The target is an SDR family NAD(P)-dependent oxidoreductase from Varibaculum.

Target sequence: MSWVLVTGASSGLGLEFCNQLAGRGHNVVMVARRENVLVAEAQRIENYYGVTCEVLPADLATQPGLKAVARRLAAEKRPISLLVNNAGFALAEDFVDGSASQQVRGLNVMVRAVMLLSQTAASRMRRRGRGAILNVSSVASGTAMGTYAAHKTWVEIFSCALVEELRGSGVQVMALKPGTTDTGFFSKITTKIEDVPTIARLTPEYVVEQALNDLARGKVISVPSVIYKVMDFLTWKAPRSLVCRFTGYLQRDRFRV

Starting nanobody, numbered sequentially along the chain: QVQLVESGGGSVQAGGSLRLSCAASGKTYRINAMGWFRQAPGKEREGVAALDLDQDVPYYADSVKGRFTVSLDNAKNTVYLQMNSLKPEDTALYYCAAETQYYNPGSGLYIDIYWGQGTQVTVSA

Co-folded model of the target and the binder:
């Protein structure tokens, strides 16, 4: 039985990854900040799928948390065959007037942790001649939708660069670009009219299933759903100033309603 | 199931401060976000502040930004709303809410919202 490690494992896509990977027979290392949530979900996954879960509470924004996860990726016993870099969040404030410390946390979780954990994982996987890294980007990659989009653009380009460096080594890297469904708790409570209601809203189940299938097929970039594939294509092919102006306008107005 | 009990409401003059508390009990390990909503007479319930418990990220409505602060005491499973520089327009019934999330194999991810009974805040001119 192989071992997989998932960051941001206590909720959302991360928890879905843990469940679907367990359903495919993998043992799972679950990484997130809140130990009590991890213990409860790990027990439920073990009971239902008959696999082993390892709970690893860590704050990836901190050096100690990052080092703890890197040590686990470097372990010779129960080596990690798949790293899923999924932890992330968006801030609901304008950058210039916002919290510098929260912006640094975002950078550390979505950029620095992805970079350093991928380095450790890739080094060990290349030595074994096999392994995979799945980095969760976003369809916001390539847009002007705040520092979140900047971080997710970094993740996409980084993943592509790592694919080329690892070519021929037996180590696979894929960037996943899900449609953005991550709304804050605040908007979920207010019975808000969705600004993009005509685009099919994707379930976490569908997104993760498509991502794991695309990984098995050797894809470098996974964009679940034809609609998001088209939007992503337009984002990267349209004139940059137009994309930035339009998506910057959308970002500026998100929190006025 | 999750139960929420608010406290700390009351009357205060404009410019004053109040601190609301919301204690969570039950299956608190399922809570992924907590927040505060308010409803003034004749108005719809509106969001005031929220905290994402996984990432420790706060959110504030524009009308309270800079004046209100949301925080969490993990040991007591209690979220606080520190309200400073209160204005008469802040007068409302304040509700605590918790968003829970859990995964049920075979049927998927479930998201539920639990509400407290509310605590009155009155700000006189």
């Amino acid at each position: 039985m192989s071992w997989v490690l998932v960051t941001g494992a206590s909720s959302g896509l991360g928890l879905e990854f843990c469940n679907q990977l367990a359903g495919r027979g993998h043992n799972v290392v679950m990484v997130a900040r809140r130990e009590n949530v991890l213990v409860a979900e790990a027990q439920r996954i073990e009971n239902y799928y008959g696999v082993t879960c390892e709970v690893l509470p860590a704050d990836l924004a901190t050096q100690p948390g990052l080092k703890a996860v890197a040590r686990r990726l470097a372990a010779e016993k129960r080596p990690i065959s798949l790293l899923v870099n999924n932890a992330g969040f968006a801030l609901a404030e304008d950058f210039v007037d916002g919290s510098a410390s929260q912006q640094v946390r975002g950078l550390n979780v979505m950029v620095r942790a992805v970079m350093l954990l991928s380095q450790t994982a890739a080094s060990r996987m290349r030595r074994r001649g096999r392994g995979a890294i799945l980095n969760v980007s976003s369809v916001a990659s390539g847009t002007a939708m705040g520092t979140y989009a900047a971080h997710k653009t970094w993740v996409e380009i980084f993943s592509c660069a790592l694919v080329e460096e690892l070519r021929g080594s037996g180590v696979q890297v894929m960037a996943l670009k899900p449609g953005t469904t991550d709304t804050g708790f605040f908007s979920k409570i207010t019975t808000k009219i969705e600004d993009v209601p005509t685009i099919a809203r994707l379930t976490p189940e569908y997104v993760v299933e498509q991502a794991l299938n695309d990984l098995a097929r050797g894809k470098v970039i996974s964009v679940p759903s034809v609609i998001y594939k088209v939007m992503d294509f337009l984002t990267w092919k349209a004139p940059r100033s137009l994309v930035c102006r339009f998506t910057g306008y959308l970002q500026r107005d998100r929190f006025r309603v | 199931q999750v139960q929420l009990v608010e406290s700390g409401g009351g009357s205060v003059q404009a410019g004053g401060s109040l601190r609301l508390s919301c204690a969570a009990s039950g299956k608190t390990y399922r809570i992924n976000a907590m927040g505060w909503f308010r409803q003034a007479p004749g108005k719809e319930r509106e969001g005031v502040a929220a905290l994402d418990l996984d990432q420790d990220v706060p959110y504030y409505a524009d009308s309270v930004k800079g004046r209100f602060t949301v925080s969490l005491d993990n040991a007591k499973n209690t979220v606080y709303l520190q309200m400073n520089s209160l204005k008469p327009e802040d007068t409302a019934l304040y509700y605590c809410a918790a968003e829970t999330q859990y995964y049920n194999p075979g049927s998927g991810l479930y998201i539920d919202i639990y509400w407290g009974q509310g605590t009155q805040v009155t700000v006189s001119a």

All structures and outcomes here are computed, and none has been confirmed by experiment.

Gain, loss or no change from M34->F and G35->F in the nanobody?

Prediction: A large loss. Neither CDR1 residue makes steady contact with the target in the starting design, and the mutant has no reliable binding pose, so contacts do not explain the result. Two bulky rings may disturb the nanobody's own packing. The starting design remains the parent, the best design so far.

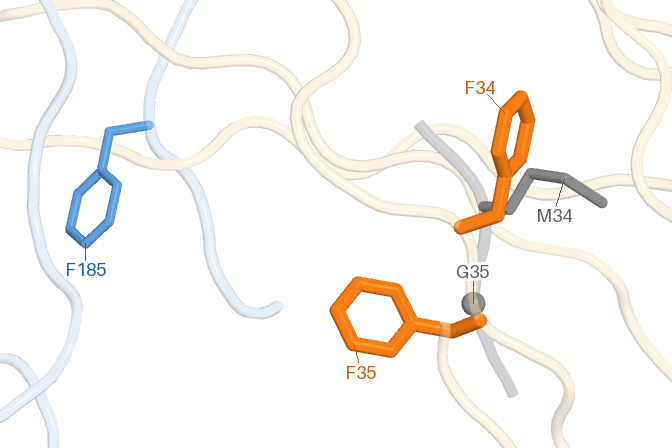
G35->F and M34->F near target F185, with old side chains gray, new ones orange and target residues blue. These views use one predicted model apiece and draw its polar contacts as dashes; the text goes by what most predictions agree on, which may be fewer bonds.

Could Y29->L and L109->N cost the binder some of its grip on the target?

Prediction: Yes, the grip loosens. In the parent, Y29 of CDR1 rests against target N36 and A40, while L109 of CDR3 grazes target G12, L15 and P204. The mutant cannot be placed with confidence. Polar asparagine may suit that nonpolar patch poorly, though losing the tyrosine ring could also matter. Neither substitution is kept.

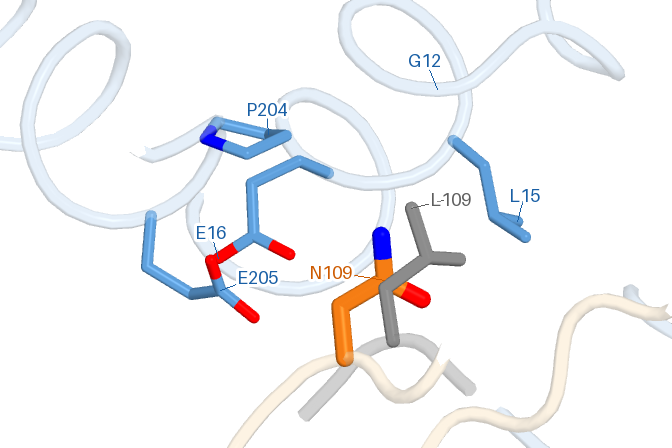
L109->N with target G12, L15, E16, P204 and E205.

Is the mutant with D56->N and V57->K going to bind the target worse?

Prediction: Yes, much worse. In CDR2, D56 lies at the edge of target R33 and Q102, and V57 sits against target F89 and L91. No dependable pose emerges. The pair removes a negative charge near an arginine and puts a positive one on a hydrophobic surface, either of which could be costly. The parent stays.

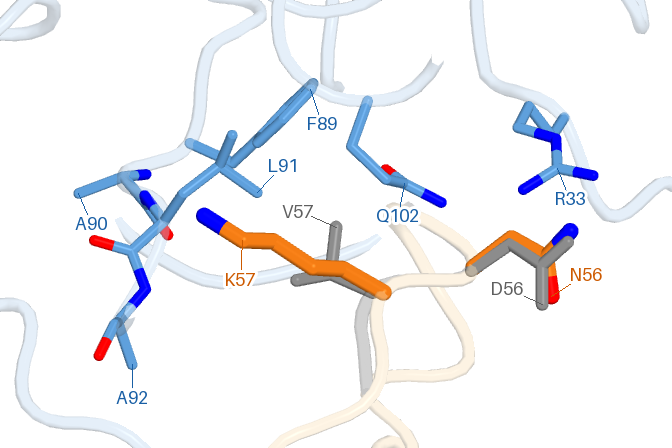
V57->K and D56->N laid onto the parent's pose, with target R33, F89, L91 and Q102.

Should N32->E with L109->E be considered a gain-of-binding mutant?

Prediction: No, it loses binding. N32 of CDR1 only brushes target R34, and a glutamate might pair with that arginine, but the mutant's pose is too uncertain to show it. Position 109 again receives a polar side chain beside target L15 and P204, a plausible liability. Both substitutions are discarded.

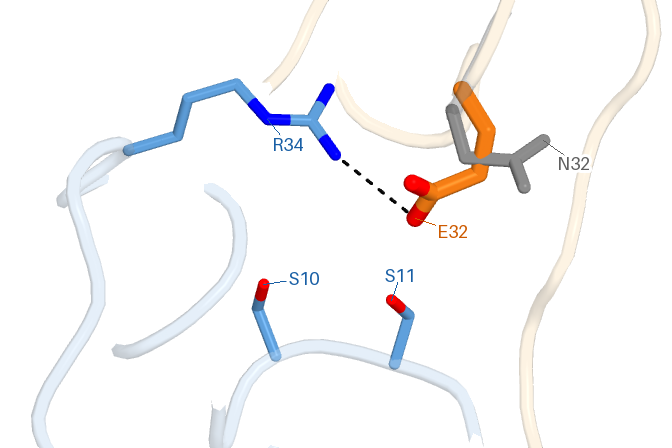
N32->E with target S10, S11 and R34.

Would you keep or drop the mutant with D56->N and A98->P?

Prediction: Drop it; binding suffers. A98 of CDR3 has no lasting target contact, and the mutant finds no convincing pose. Proline may strain the base of the loop, or D56 may be missed near target R33. D56->N has not been tested alone, so its share is unknown.

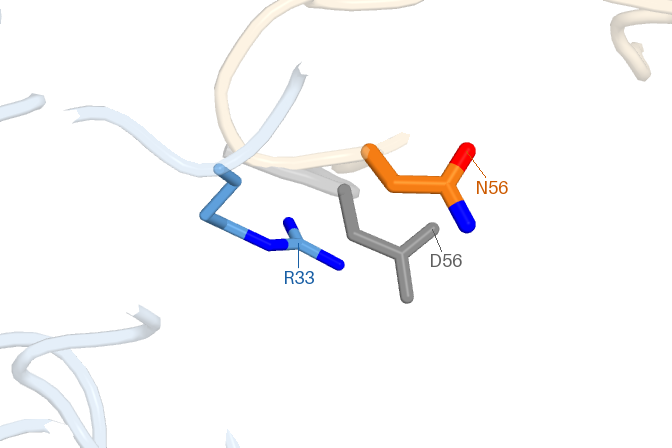
D56->N beside target R33.

Gain, loss or no change from Y29->P and Y103->L?

Prediction: A large gain. Y103 of CDR3 lies against target L15, E16 and N19, hydrogen bonding to E16 and, through the backbone, to R44. L103 gives up E16 but keeps the other contacts, reaches target I45 and adds a backbone hydrogen bond with target E41. Binder L109 also settles against target G12, L15 and P204. P29 only skims target N36 and V37, less contact than Y29 makes.

Leucine probably fits the hydrophobic space between L15 and I45 better, and proline may stiffen CDR1, but their contributions cannot be separated. This mutant becomes the parent.

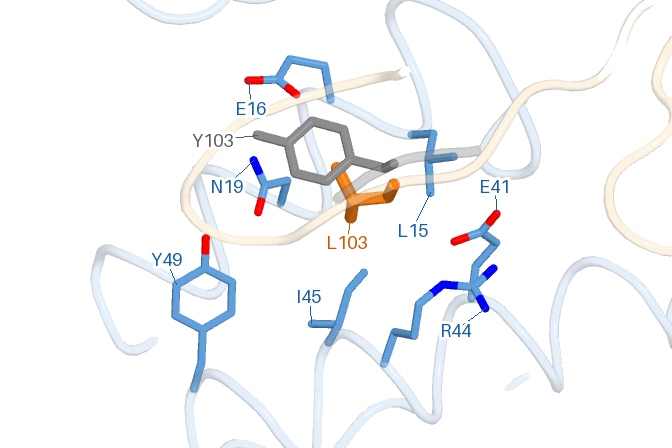
Y103->L among target L15, E16, N19, E41, R44 and I45.

Could L53->E and Q101->T cost the binder some of its grip?

Prediction: Yes, the grip loosens greatly. L53 of CDR2 leans on target R34, while Q101 of CDR3 contacts target S11 and hydrogen bonds to the backbone of G12. The mutant has no trustworthy pose. Threonine may be too short for that bond, and glutamate may not replace leucine's packing despite its charge complementing R34. The parent is unchanged.

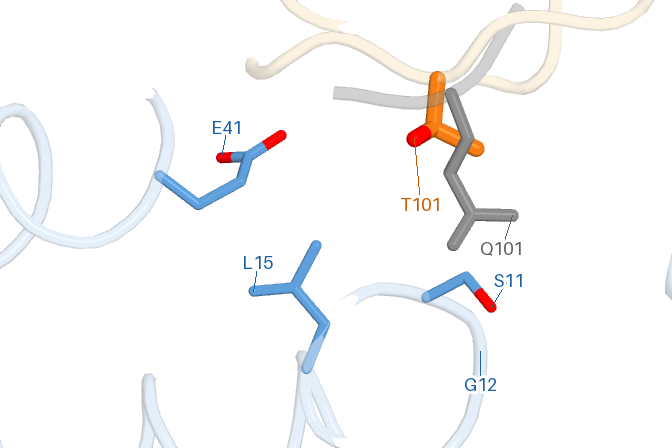
Q101->T laid onto the parent's pose, with target S11, G12, L15 and E41.

Is the mutant with D52->T and D56->G going to bind worse?

Prediction: Yes, far worse, with no reliable pose. D52 has no steady target contact and D56 only grazes target R33 and Q102, so direct contacts explain little. The aspartates may hold CDR2 in shape or offset the charge of the target's nearby arginines. Both are retained.

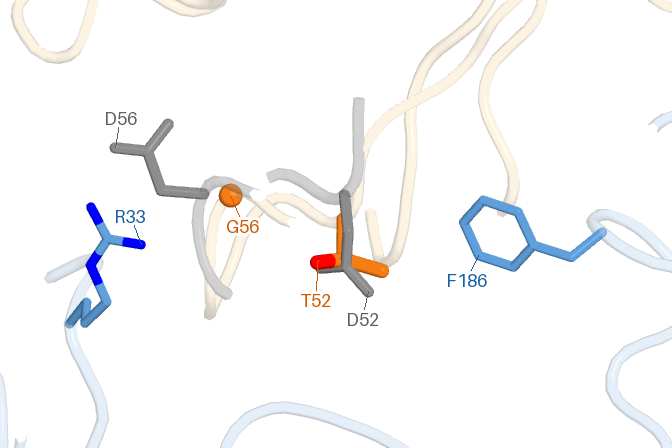
D56->G and D52->T with target R33 and F186.

Should L53->W with D56->Q be considered a gain-of-binding mutant?

Prediction: No, it loses a great deal of binding and cannot be confidently positioned. Tryptophan may be too large where L53 meets target R34, and glutamine removes the charge near target R33. Every replacement of D56 so far has fared poorly, though always with a second substitution. The parent stands.

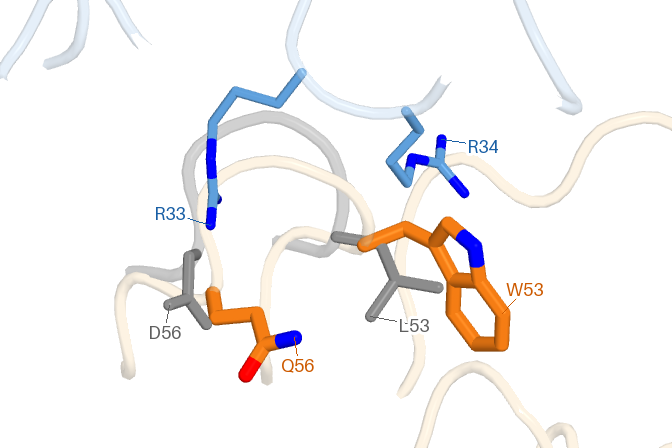
L53->W and D56->Q laid onto the parent's pose, with target R33 and R34.

Would you keep or drop the mutant with L103->Y and I111->S?

Prediction: Drop it; binding suffers. The restored tyrosine regains its hydrogen bond to target E16 but loses I45 and the backbone bond with E41. In CDR3, I111 lightly touches target D182 and T183, and serine keeps only the latter. Binder Q101 also loses its packing on target S11, as does binder P105 on target R44. This supports leucine at 103, although I111->S may contribute.

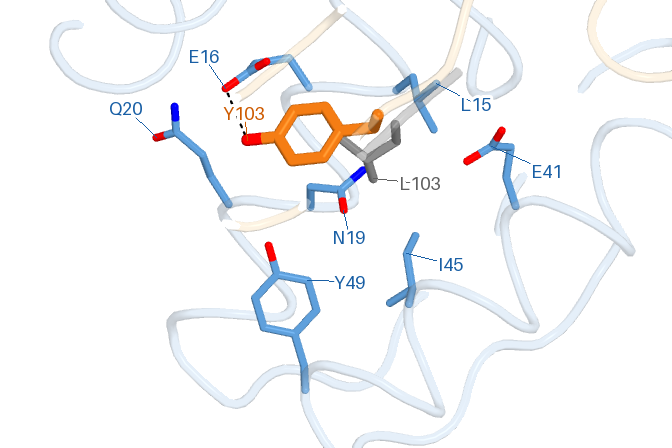
L103->Y among target L15, E16, N19, E41 and I45.

Gain, loss or no change from Y59->V and G106->K?

Prediction: Loss. Y59 of CDR2 hydrogen bonds to the backbone of target A90 and lies against A92 and T190. Valine keeps that packing and also touches target F186 and I189, but has no hydroxyl for the bond. In CDR3, K106 rests on target Y48 in place of glycine's backbone hydrogen bond with Y49, and binder Q101 slips off target S11. The new packing apparently does not repay these losses, and the parent stays.

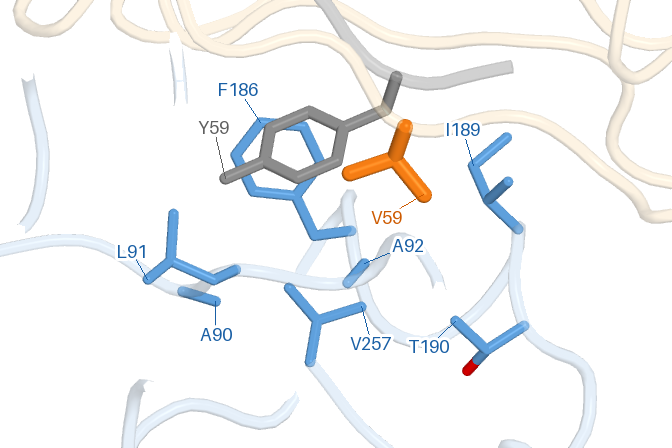
Y59->V with target A90, A92, F186, I189 and T190.

Could I31->N and D54->Y cost the binder some of its grip?

Prediction: Yes, the grip loosens sharply, leaving no dependable pose. D54 of CDR2 forms a salt bridge with target R34, hydrogen bonds to S10 and S11, and makes a backbone bond with R33. A bulky, neutral tyrosine probably breaks this network. I31 of CDR1 has a backbone bond with target R34, which asparagine could in principle keep. Neither substitution is carried forward.

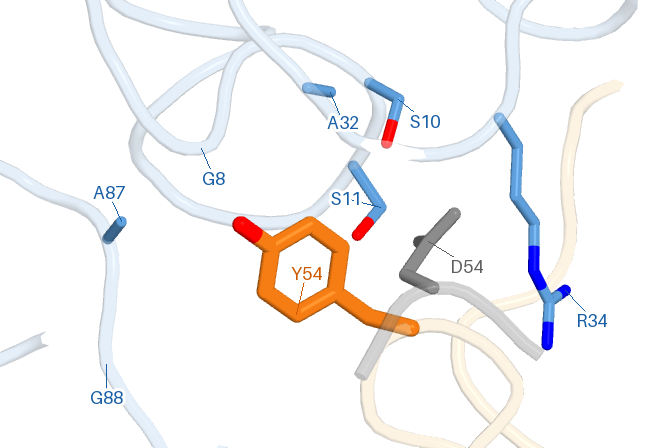
D54->Y with target S10, S11 and R34.

Is the mutant with N32->R and D54->E going to bind worse?

Prediction: No, better. Where N32 only brushes target R34, the long R32 forms a salt bridge with target E41, lies against S11 and hydrogen bonds to the backbone of S10. E54 loses aspartate's bond to target S11 but keeps the links to S10, R33 and R34. The new salt bridge is a likely source of the gain, though neither substitution is tested alone. This mutant is the new parent.

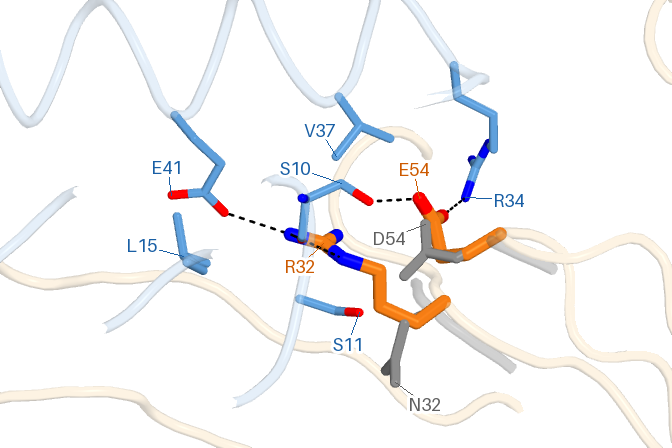
D54->E and N32->R with target S10, S11, R34 and E41.

Should A50->W with G106->P be considered a gain-of-binding mutant?

Prediction: Yes, it gains binding. A50 of CDR2 touches target F186 and I189, whereas tryptophan covers F186, S187 and V257 and hydrogen bonds to T190. Binder F37 and E99 pick up contacts with target F186, while binder D52 and Y59 lose theirs and binder A33 leaves target F185. G106 just skims target Y48 in this parent, but proline lies against both Y48 and Y49 and makes a backbone hydrogen bond with target N19. Both rings plausibly help by covering aromatic surface, and this mutant becomes the parent.

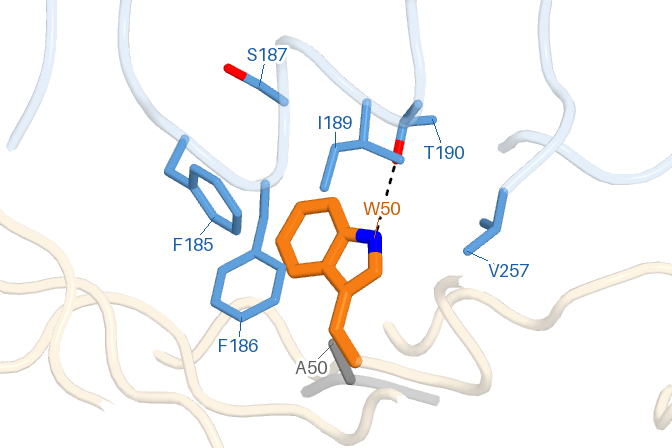
A50->W with target F186, S187, I189, T190 and V257.

Would you keep or drop the mutant with E54->K and P106->Y?

Prediction: Drop it; binding suffers badly, and no convincing pose remains. E54 pairs with target R34 and hydrogen bonds to S10, so lysine would probably turn attraction into repulsion. Tyrosine at 106 may also lose proline's compact fit against target Y48 and Y49.

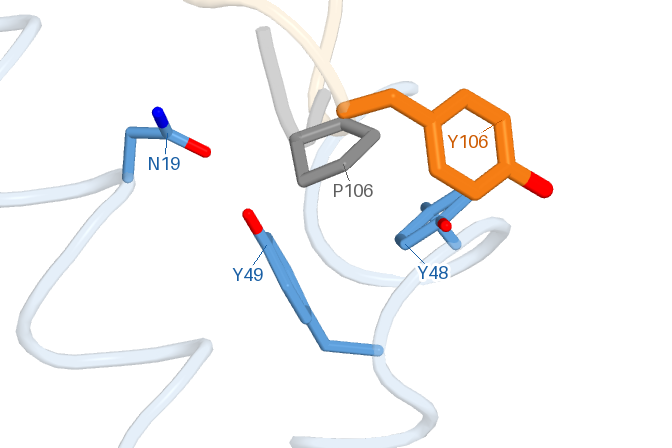
P106->Y laid onto the parent's pose, with target N19, Y48 and Y49.

Gain, loss or no change from Y59->S and E99->W?

Prediction: A large loss, with no reliable pose. E99 of CDR3 lies along target G184, F185 and F186 and hydrogen bonds to the backbone of the last two. Tryptophan cannot accept those bonds and may crowd the site. Serine at 59 is probably too short to reach target A90 as tyrosine does. The parent is kept.

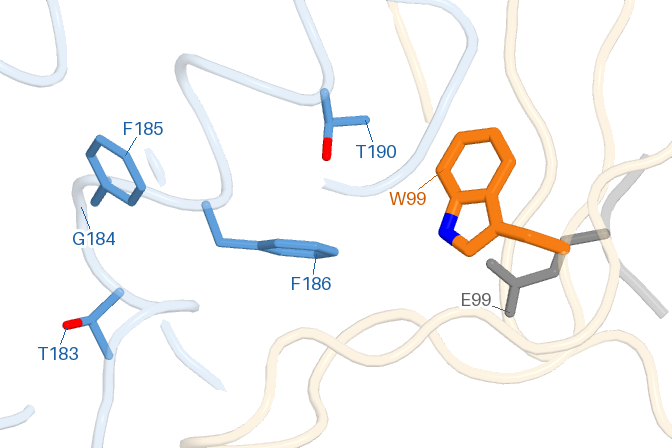
E99->W with target G184, F185 and F186.

Could L103->F and I113->R cost the binder some of its grip?

Prediction: Yes, the grip loosens greatly. F103 still touches target L15, N19 and I45, but merely rests on E41 where leucine has a backbone hydrogen bond. I113 of CDR3 contacts target F185 and F186, and arginine keeps only F185. Binder R32 loses target S10, S11 and its E41 salt bridge. New bonds from R32 to the target's T183 backbone and from binder Q101 to its S10 backbone apparently do not compensate. The larger ring may disturb this network, though I113->R could share the blame. The parent stays.

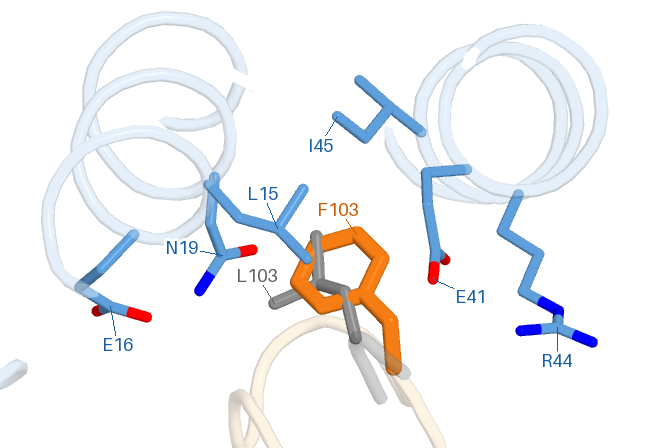
L103->F among target L15, N19, E41, R44 and I45.

The best design overall carries Y29->P, N32->R, A50->W, D54->E, Y103->L and G106->P. It has a confidently modelled interface and is predicted to bind far better than the starting nanobody.

Final sequence: QVQLVESGGGSVQAGGSLRLSCAASGKTPRIRAMGWFRQAPGKEREGVAWLDLEQDVPYYADSVKGRFTVSLDNAKNTVYLQMNSLKPEDTALYYCAAETQYLNPPSGLYIDIYWGQGTQVTVSA

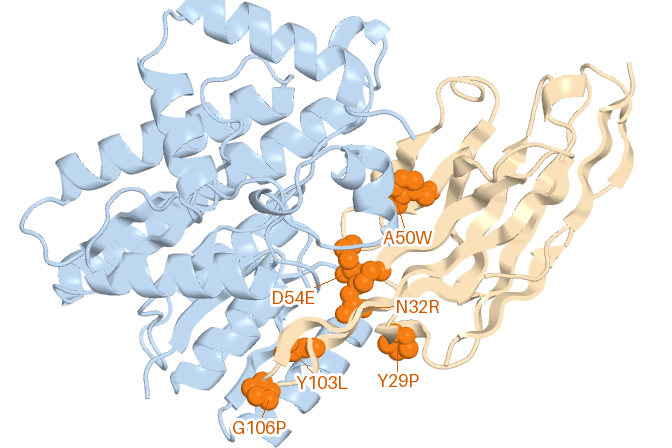
The final complex, with the target pale blue, the binder pale orange and side chains that differ from the start as orange spheres.

The predictions favor a binder that matches charges around the target's S10 and S11 loop: an acid at binder position 54 for target R34, arginine at 32 for target E41, and glutamine at 101 for the nearby backbone. In CDR3, they favor leucine at 103 between target L15 and I45, prolines at 105 and 106 against target Y48 and Y49, and leucine at 109 beside target P204. Around target F185 and F186, they favor hydrophobic cover from binder F37, W50 and I113, with E99 bonding to the backbone. Binder V57 and Y59 serve the target's F89 to A92 loop with nonpolar contact and a hydrogen bond.

Because substitutions come in pairs, the cautions are inferences. The predictions argue against lysine or tyrosine at 54, aromatic rings at 103, polar or charged residues at 57, 109 and 113, and short side chains at 59 and 101. They also favor leaving M34, G35, D52, L53 and D56 alone, even though several of these have little contact with the target.